Variants of a nanobody against Legionella Lrub_2460

The target was the UPF0125 protein Lrub_2460 from Legionella.

Target sequence: MLFVIGPRPCMVNVEIIYMDDAGGVFHKKLTLPSGASVGDAVSQSQLYIQYPETQQLPLGIFSKPVTTATRLREGDRIEVYRPLTIDPKQKRRERAKHAGGRNRQRG

Starting nanobody, numbered sequentially rather than by an antibody scheme: EVQLVESGGGLVQPGRSLTLSCAASGFTVRYTTMGWYRQAPGKQRELVAAISSDDTNYADSVKGRFTISRDNAKNSIYLQMNSLRPEDTALYYCAAAKLRGLIRLYWGQGTQVTVSS

In silico complex, binder last:
């Protein structure tokens, strides 16, 4: 809640979710100082270390696009948006051509 | 500018230990999410271990044998590798995720680890 009787919390609790196209799931809960940004959460989360392909993917909170500068609120869930699934034939061939390890790292 | 310099690789016998070091410049490791990757010949680069301010994470193949750590005074991270196996043979890379407008992933040049009789 944005209007709370009493002092504002010093920390906010948020989470990050990413589902890759092979069925892997990244889900991280974080506690950050009040005033922290999406960028702070993502950079602390290990998301980009565990899933380097996500560096270029758009971010959102509750289906609204956000940027790394967007301020976090208690209970925010940061979502990584994958591009639309391409042709199923392309998806099968992508497994064969999966040279960069782009979609899959074991967490 | 951001630089990551790995060291400590070498040729070791199976069952032995090595410690890899990654010296960082251009940023402070204390507040930076970092990790170790490895790439064996003909294979994809894979995450080995990651460290952030509140967590560490390991690939299943190295859990219990490898430990990632941070030394803020030396602005470095380390990978302690115990009970080494031939399948650990790879080029090991240090990586850092930095917020510079967007979040960018920075890589070192790598240090070779070879586990062989």

All structures and outcomes here were computed, so each verdict rests on a prediction and not on an assay.

L99T, in CDR3 of the nanobody: predicted binding deteriorated versus the starting design, which remained the parent, the best design so far. Leu99 had rested against target Gly39 and Thr68, whereas the threonine variant could not be placed on the target with confidence. Threonine is shorter and more polar than leucine, and it probably covered less of the surface exposed around the target's glycine.

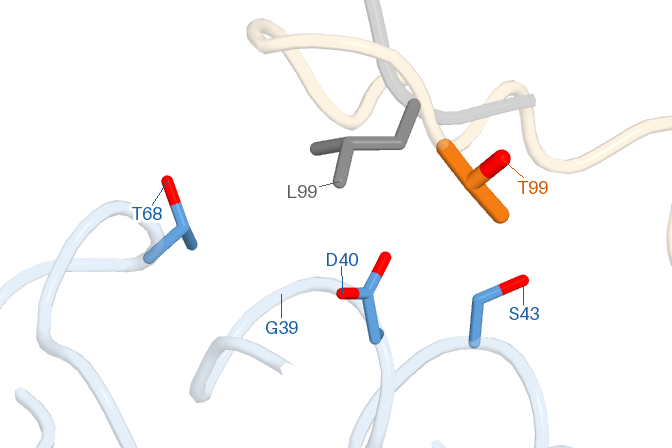
L99T beside target Gly39, Asp40, Ser43 and Thr68, with the old side chain in gray, the new one in orange and target residues in blue. The close-ups each come from a single predicted structure, whose polar contacts are dashed; only those that persist from model to model count as bonds in the text.

For A96K, at the base of CDR3, predicted binding to the target was far lower. Ala96 had only grazed target Ile49, yet with lysine there was no reliable model of the complex. A residue can contribute little contact and still need to be small, and this site may have lacked the room or the water that a long, charged side chain requires. Alanine was retained.

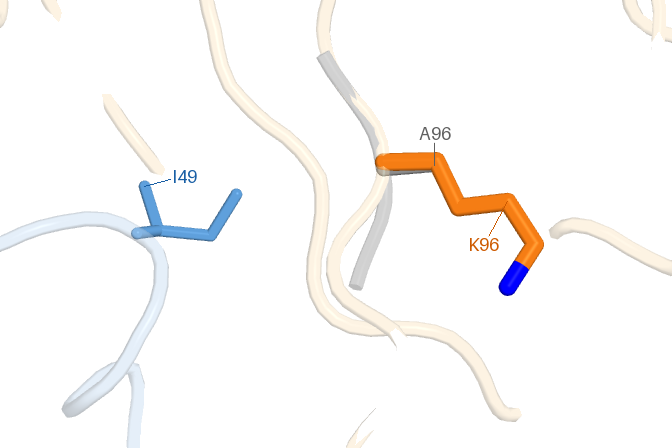
A96K near target Ile49, with the variant laid onto the parent's pose.

The G101Y variant, also in CDR3, was predicted to be an impaired binder and was set aside. The backbone of Gly101 had formed a hydrogen bond to target Thr68; the variant's position on the target was uncertain. Glycine can adopt backbone angles that strain other residues, so tyrosine may have altered the turn that presented this bond.

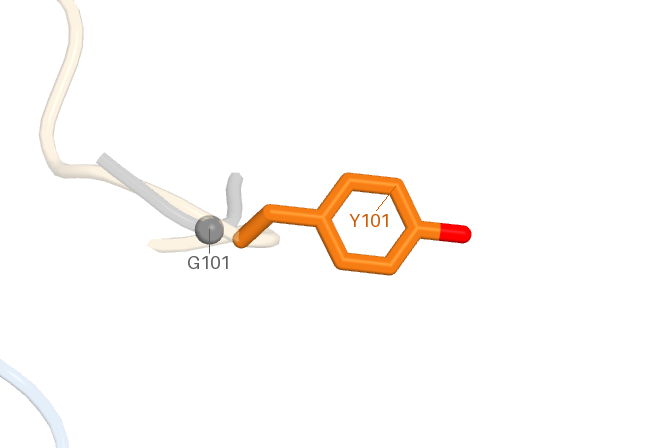
G101Y, with no target residue close enough to be drawn.

I103V, further along CDR3: predicted binding improved greatly over the parent. Ile103 had nestled among target Gly39, Val42, Ser43 and Tyr48, and Val103 met the same partners. Elsewhere, binder Thr33 and Ala97 lost their packing against target Ile49, so the contacts alone did not explain the gain. Valine keeps the branched, nonpolar character of isoleucine with one carbon fewer, which perhaps let the loop settle more comfortably against the target helix. This variant became the parent.

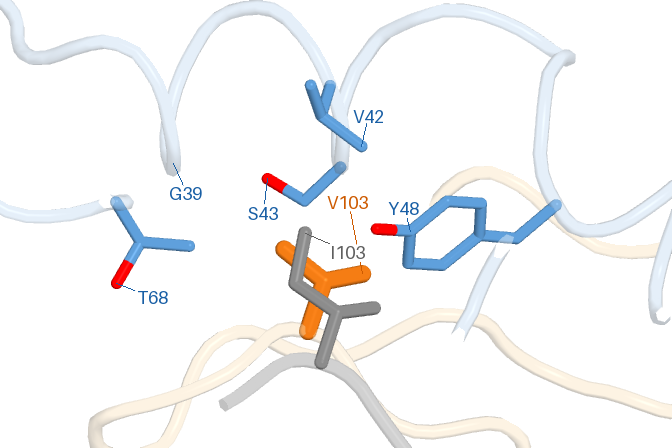
I103V among target Gly39, Val42, Ser43, Tyr48 and Thr68.

For D55T, in CDR2, computed binding was far lower, and aspartate stayed. Asp55 had formed a salt bridge with target Lys28 and a backbone hydrogen bond to target Gln46. No dependable arrangement emerged with threonine. The edit removed a charge, but it also put a branch next to the backbone, and that branch may have disfavored the loop shape needed to reach Gln46.

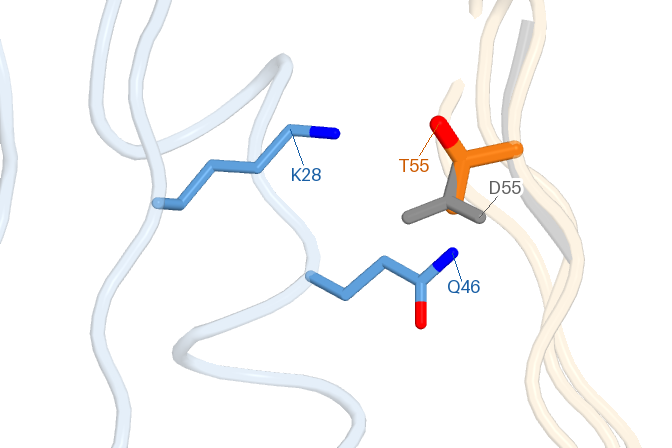
D55T beside target Lys28 and Gln46, with the variant laid onto the parent's pose.

The G35N variant, at the end of CDR1, was predicted to be a severely impaired binder. Gly35 had made only glancing contact with target Ile49, and the asparagine version had no well-defined placement. The absence of a side chain probably left space for Ile49 or for neighboring binder residues, space that a polar amide would crowd. The parent kept its glycine.

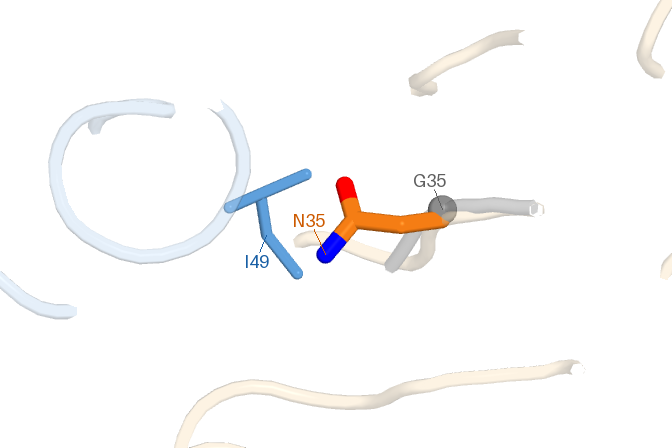
G35N near target Ile49, with the variant superimposed on the parent's pose.

T33Y, in CDR1: predicted binding deteriorated sharply versus the parent. Thr33 had hydrogen-bonded to the target backbone at Ser43, Gln44 and Ser45 while lying against Gln46. With tyrosine, the modelled complex was too uncertain to interpret. So close an approach to the target's main chain likely left no room for an aromatic ring, and the edit was dropped.

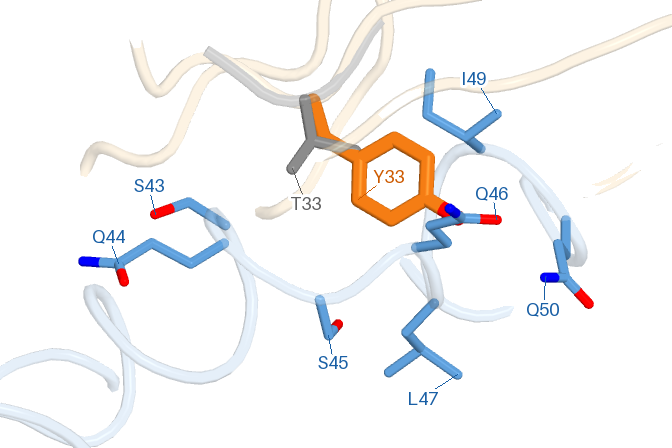
T33Y laid onto the parent's pose, with target residues including Ser43, Gln44, Ser45, Gln46 and Ile49.

For V103Y, back in CDR3, expected binding was much lower. Val103 had fitted against target Gly39, Val42, Ser43 and Tyr48, but the tyrosine variant found no convincing fit. Together with the earlier isoleucine, this suggested a size limit: valine suited the site, a slightly larger residue did much less well, and a bulky ring was not accommodated. Valine was carried forward.

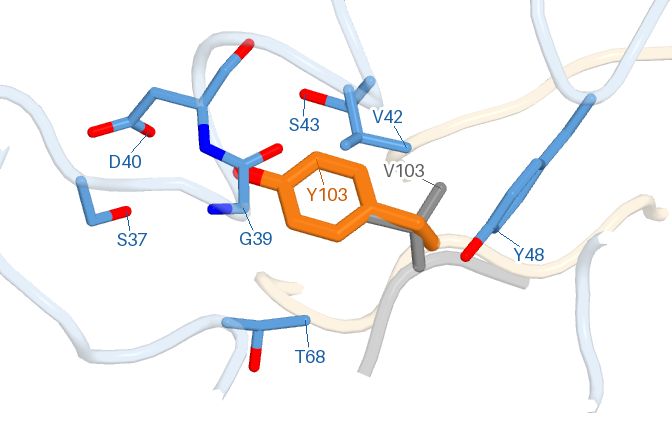
V103Y laid onto the parent's pose, with target residues including Gly39, Val42, Ser43 and Tyr48.

The M34K variant, in CDR1, was predicted to be a much poorer binder and was not kept. Met34 and Lys34 alike merely brushed target Ile49. Nearby, binder Thr33 regained packing against Ile49, while binder Tyr37 lost it against target Pro52. These small shifts hardly accounted for so large a drop. This methionine usually points into a nanobody's core, so a buried charge may have disturbed the support beneath the loops.

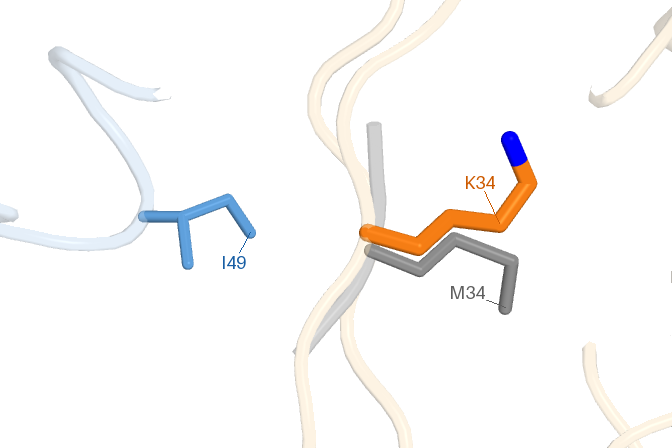
M34K near target Ile49.

L105E, late in CDR3: predicted binding fell far below that of the parent, which kept leucine. Leu105 had lain across target Tyr48, Ile49, Pro52 and Gln55, with a backbone hydrogen bond to Gln55. The glutamate variant yielded no trustworthy binding geometry. This largely nonpolar patch suits leucine, and it presumably offered a carboxylate little compensation for the water it would have to shed.

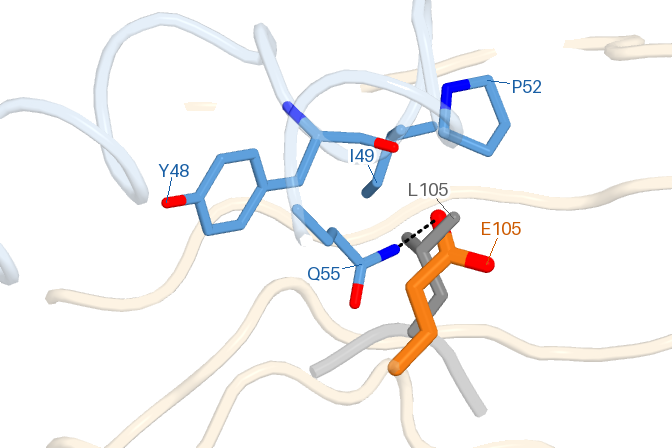
L105E against target Tyr48, Ile49, Pro52 and Gln55.

For G35R, in CDR1, modelled binding was far lower, and glycine again stayed. Where Gly35 had just reached target Ile49, arginine left the placement of the nanobody unresolved. A neutral amide and a long cation had now both fared badly here, which pointed to limited space more than to any particular charge.

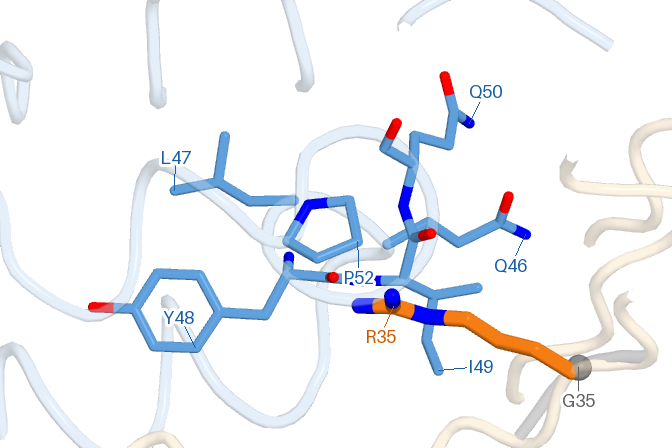
G35R laid onto the parent's pose, with target residues including Gln46, Tyr48, Ile49 and Gln50.

The T33A variant, in CDR1, was predicted to be a greatly improved binder and became the parent, with Val103 retained. Thr33 had hydrogen-bonded to the backbone of target Ser43, Gln44 and Ser45. Ala33 instead made a backbone-to-backbone hydrogen bond with Ser43 and sat against Ser45 as well as Gln46. Around it, binder Tyr31 gained packing with target Gln44, and binder Ala97 gained a backbone hydrogen bond to target Ser43 and contact with Ile49, although binder Tyr37 lost its packing with target Pro52.

A plausible reading was that the smaller side chain let the two main chains approach more closely, which also fitted the poor result with tyrosine. A hydroxyl's hydrogen bonds at an interface replace bonds it already had with water, so they can be worth less than a snug fit.

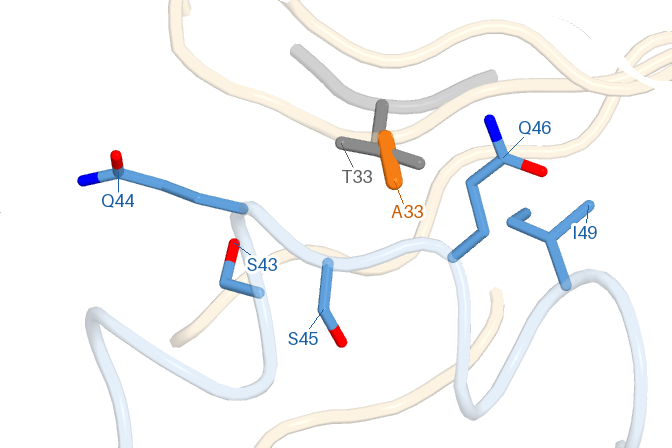
T33A beside target Ser43, Gln44, Ser45, Gln46 and Ile49.

T56Q, in CDR2: predicted binding held about steady versus the parent. Both Thr56 and Gln56 made only marginal contact with target Gln46. The longer amide found no new partner, as might be expected of a side chain facing mostly solvent, and the parent was unchanged.

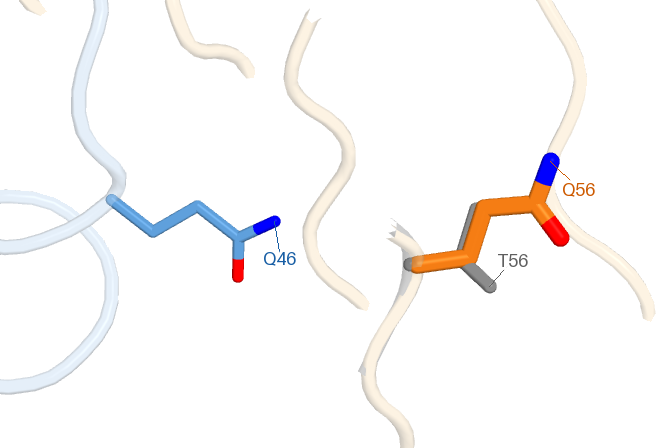
T56Q near target Gln46, with the parent laid onto the variant's pose.

For L99F, in CDR3, computed binding was essentially steady. In this parent Leu99 lay against target Gly39 and Asp40; Phe99 kept both and also reached target Thr68. The added contact brought no clear benefit, so leucine stayed. Set beside the earlier loss with threonine, the result suggested that the position needed a sizeable nonpolar group but was permissive about its shape.

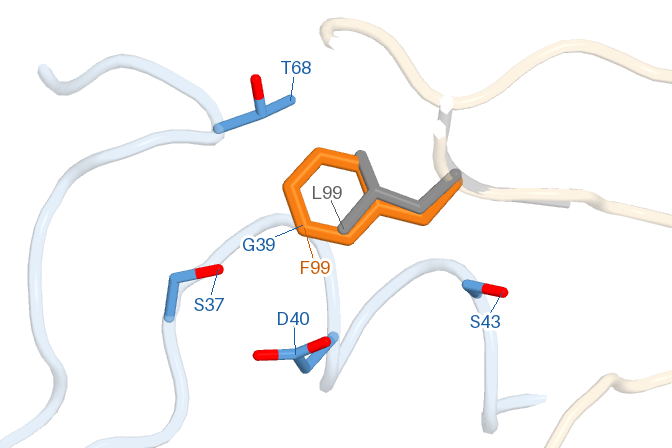
L99F beside target Ser37, Gly39, Asp40, Ser43 and Thr68.

The T56S variant, in CDR2, was predicted to be a roughly equivalent binder and was not adopted. Serine, like threonine, only skimmed target Gln46. Neither lengthening this polar side chain nor removing its methyl group had mattered much, consistent with a place at the rim of the interface.

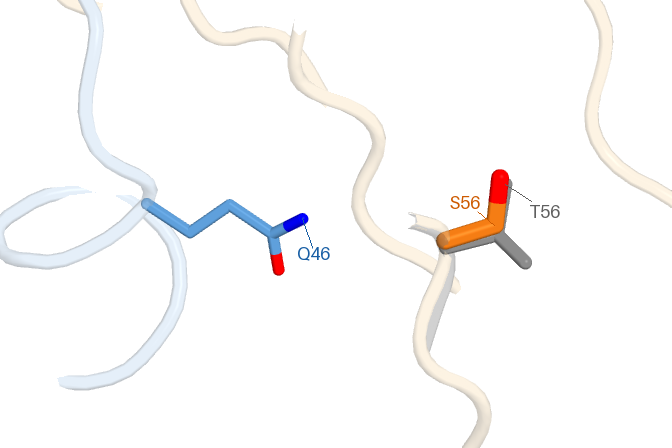
T56S near target Gln46.

K98V, in CDR3: predicted binding improved over the parent, and the edit was carried forward alongside Ala33 and Val103. Lys98 had scarcely met target Ser43, and the same was true of Val98, so direct contacts did not explain the gain. One possibility was that valine, which favors an extended backbone, steadied the stretch between binder Ala97 and Leu99, both of which engaged the target.

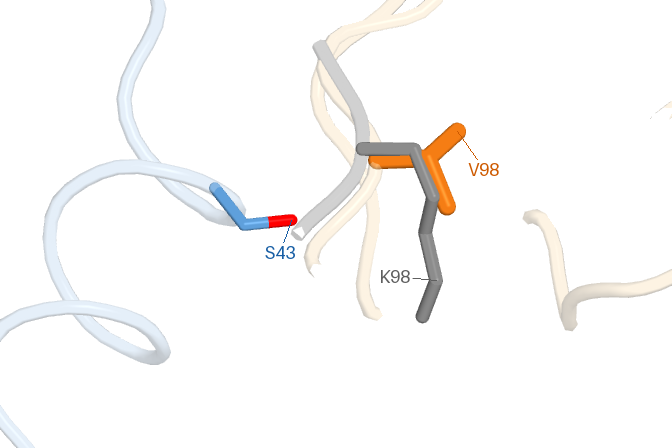
K98V near target Ser43, with the parent laid onto the variant's pose.

For D55Y, in CDR2, predicted binding was about steady, and the parent kept aspartate. The salt bridge from Asp55 to target Lys28 gave way to packing of Tyr55 against target Lys28 and Gln46, while the backbone hydrogen bond to Gln46 survived. Binder Asp54 also lost its salt bridge to Lys28, and binder Asn57 its hydrogen bond to Gln46. The ring's broad surface apparently made up for these polar losses. A negative charge was therefore not essential here, at least in this parent, and threonine had perhaps fared badly because it offered neither charge nor broad packing, or because its branch distorted the loop.

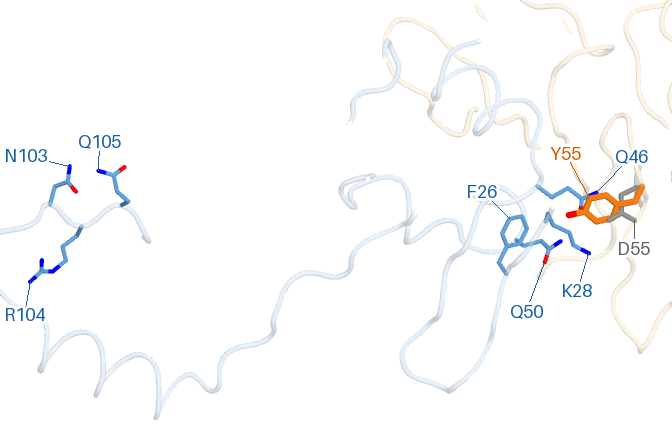
D55Y with target residues including Phe26, Lys28, Gln46 and Gln50.

The best design overall carried T33A, K98V and I103V. Its predicted binding was far better than that of the starting nanobody, and its interface was modelled with confidence.

Final nanobody: EVQLVESGGGLVQPGRSLTLSCAASGFTVRYTAMGWYRQAPGKQRELVAAISSDDTNYADSVKGRFTISRDNAKNSIYLQMNSLRPEDTALYYCAAAVLRGLVRLYWGQGTQVTVSS

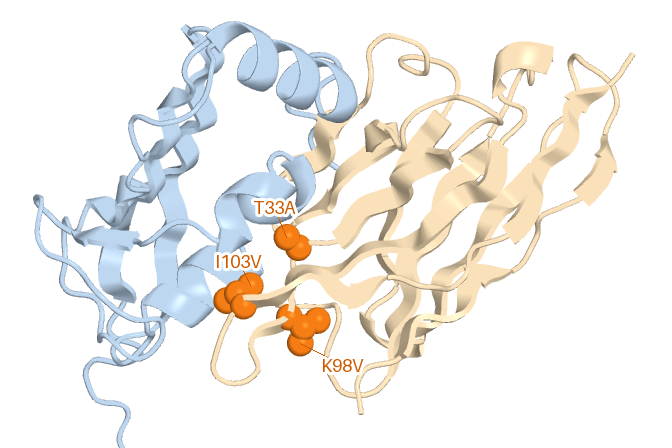
The whole final complex, with the target in pale blue, the binder in pale orange and the side chains that differ from the start as orange spheres.

The predictions favored a binder that fitted closely along the target from Gly39 to Gln55, with small residues where the chains came nearest. Alanine was preferred at binder position 33, against target Ser43, Ser45 and Gln46, and valine at 103, against target Gly39, Val42, Ser43 and Tyr48. Larger nonpolar side chains belonged at 99, where leucine or phenylalanine covered target Gly39 and Asp40, and at 105, where leucine covered target Tyr48, Ile49 and Pro52. Glycine was favored at binder positions 35 and 101, alanine at 96, methionine at 34 and valine over lysine at 98.

In CDR2, position 55 could meet target Lys28 with either aspartate or tyrosine while its backbone bonded to target Gln46, and position 56 tolerated each polar residue tried. Binder Tyr31, Tyr37, Leu47, Ala50, Ser52, Asp54, Asn57 and Ala97 completed the modelled interface, but their preferences went untested. The predictions argued against aromatic bulk at binder positions 33, 101 and 103, against filling the space at 35, against threonine at 55 or 99, and against lysine at 34 or 96 and glutamate at 105.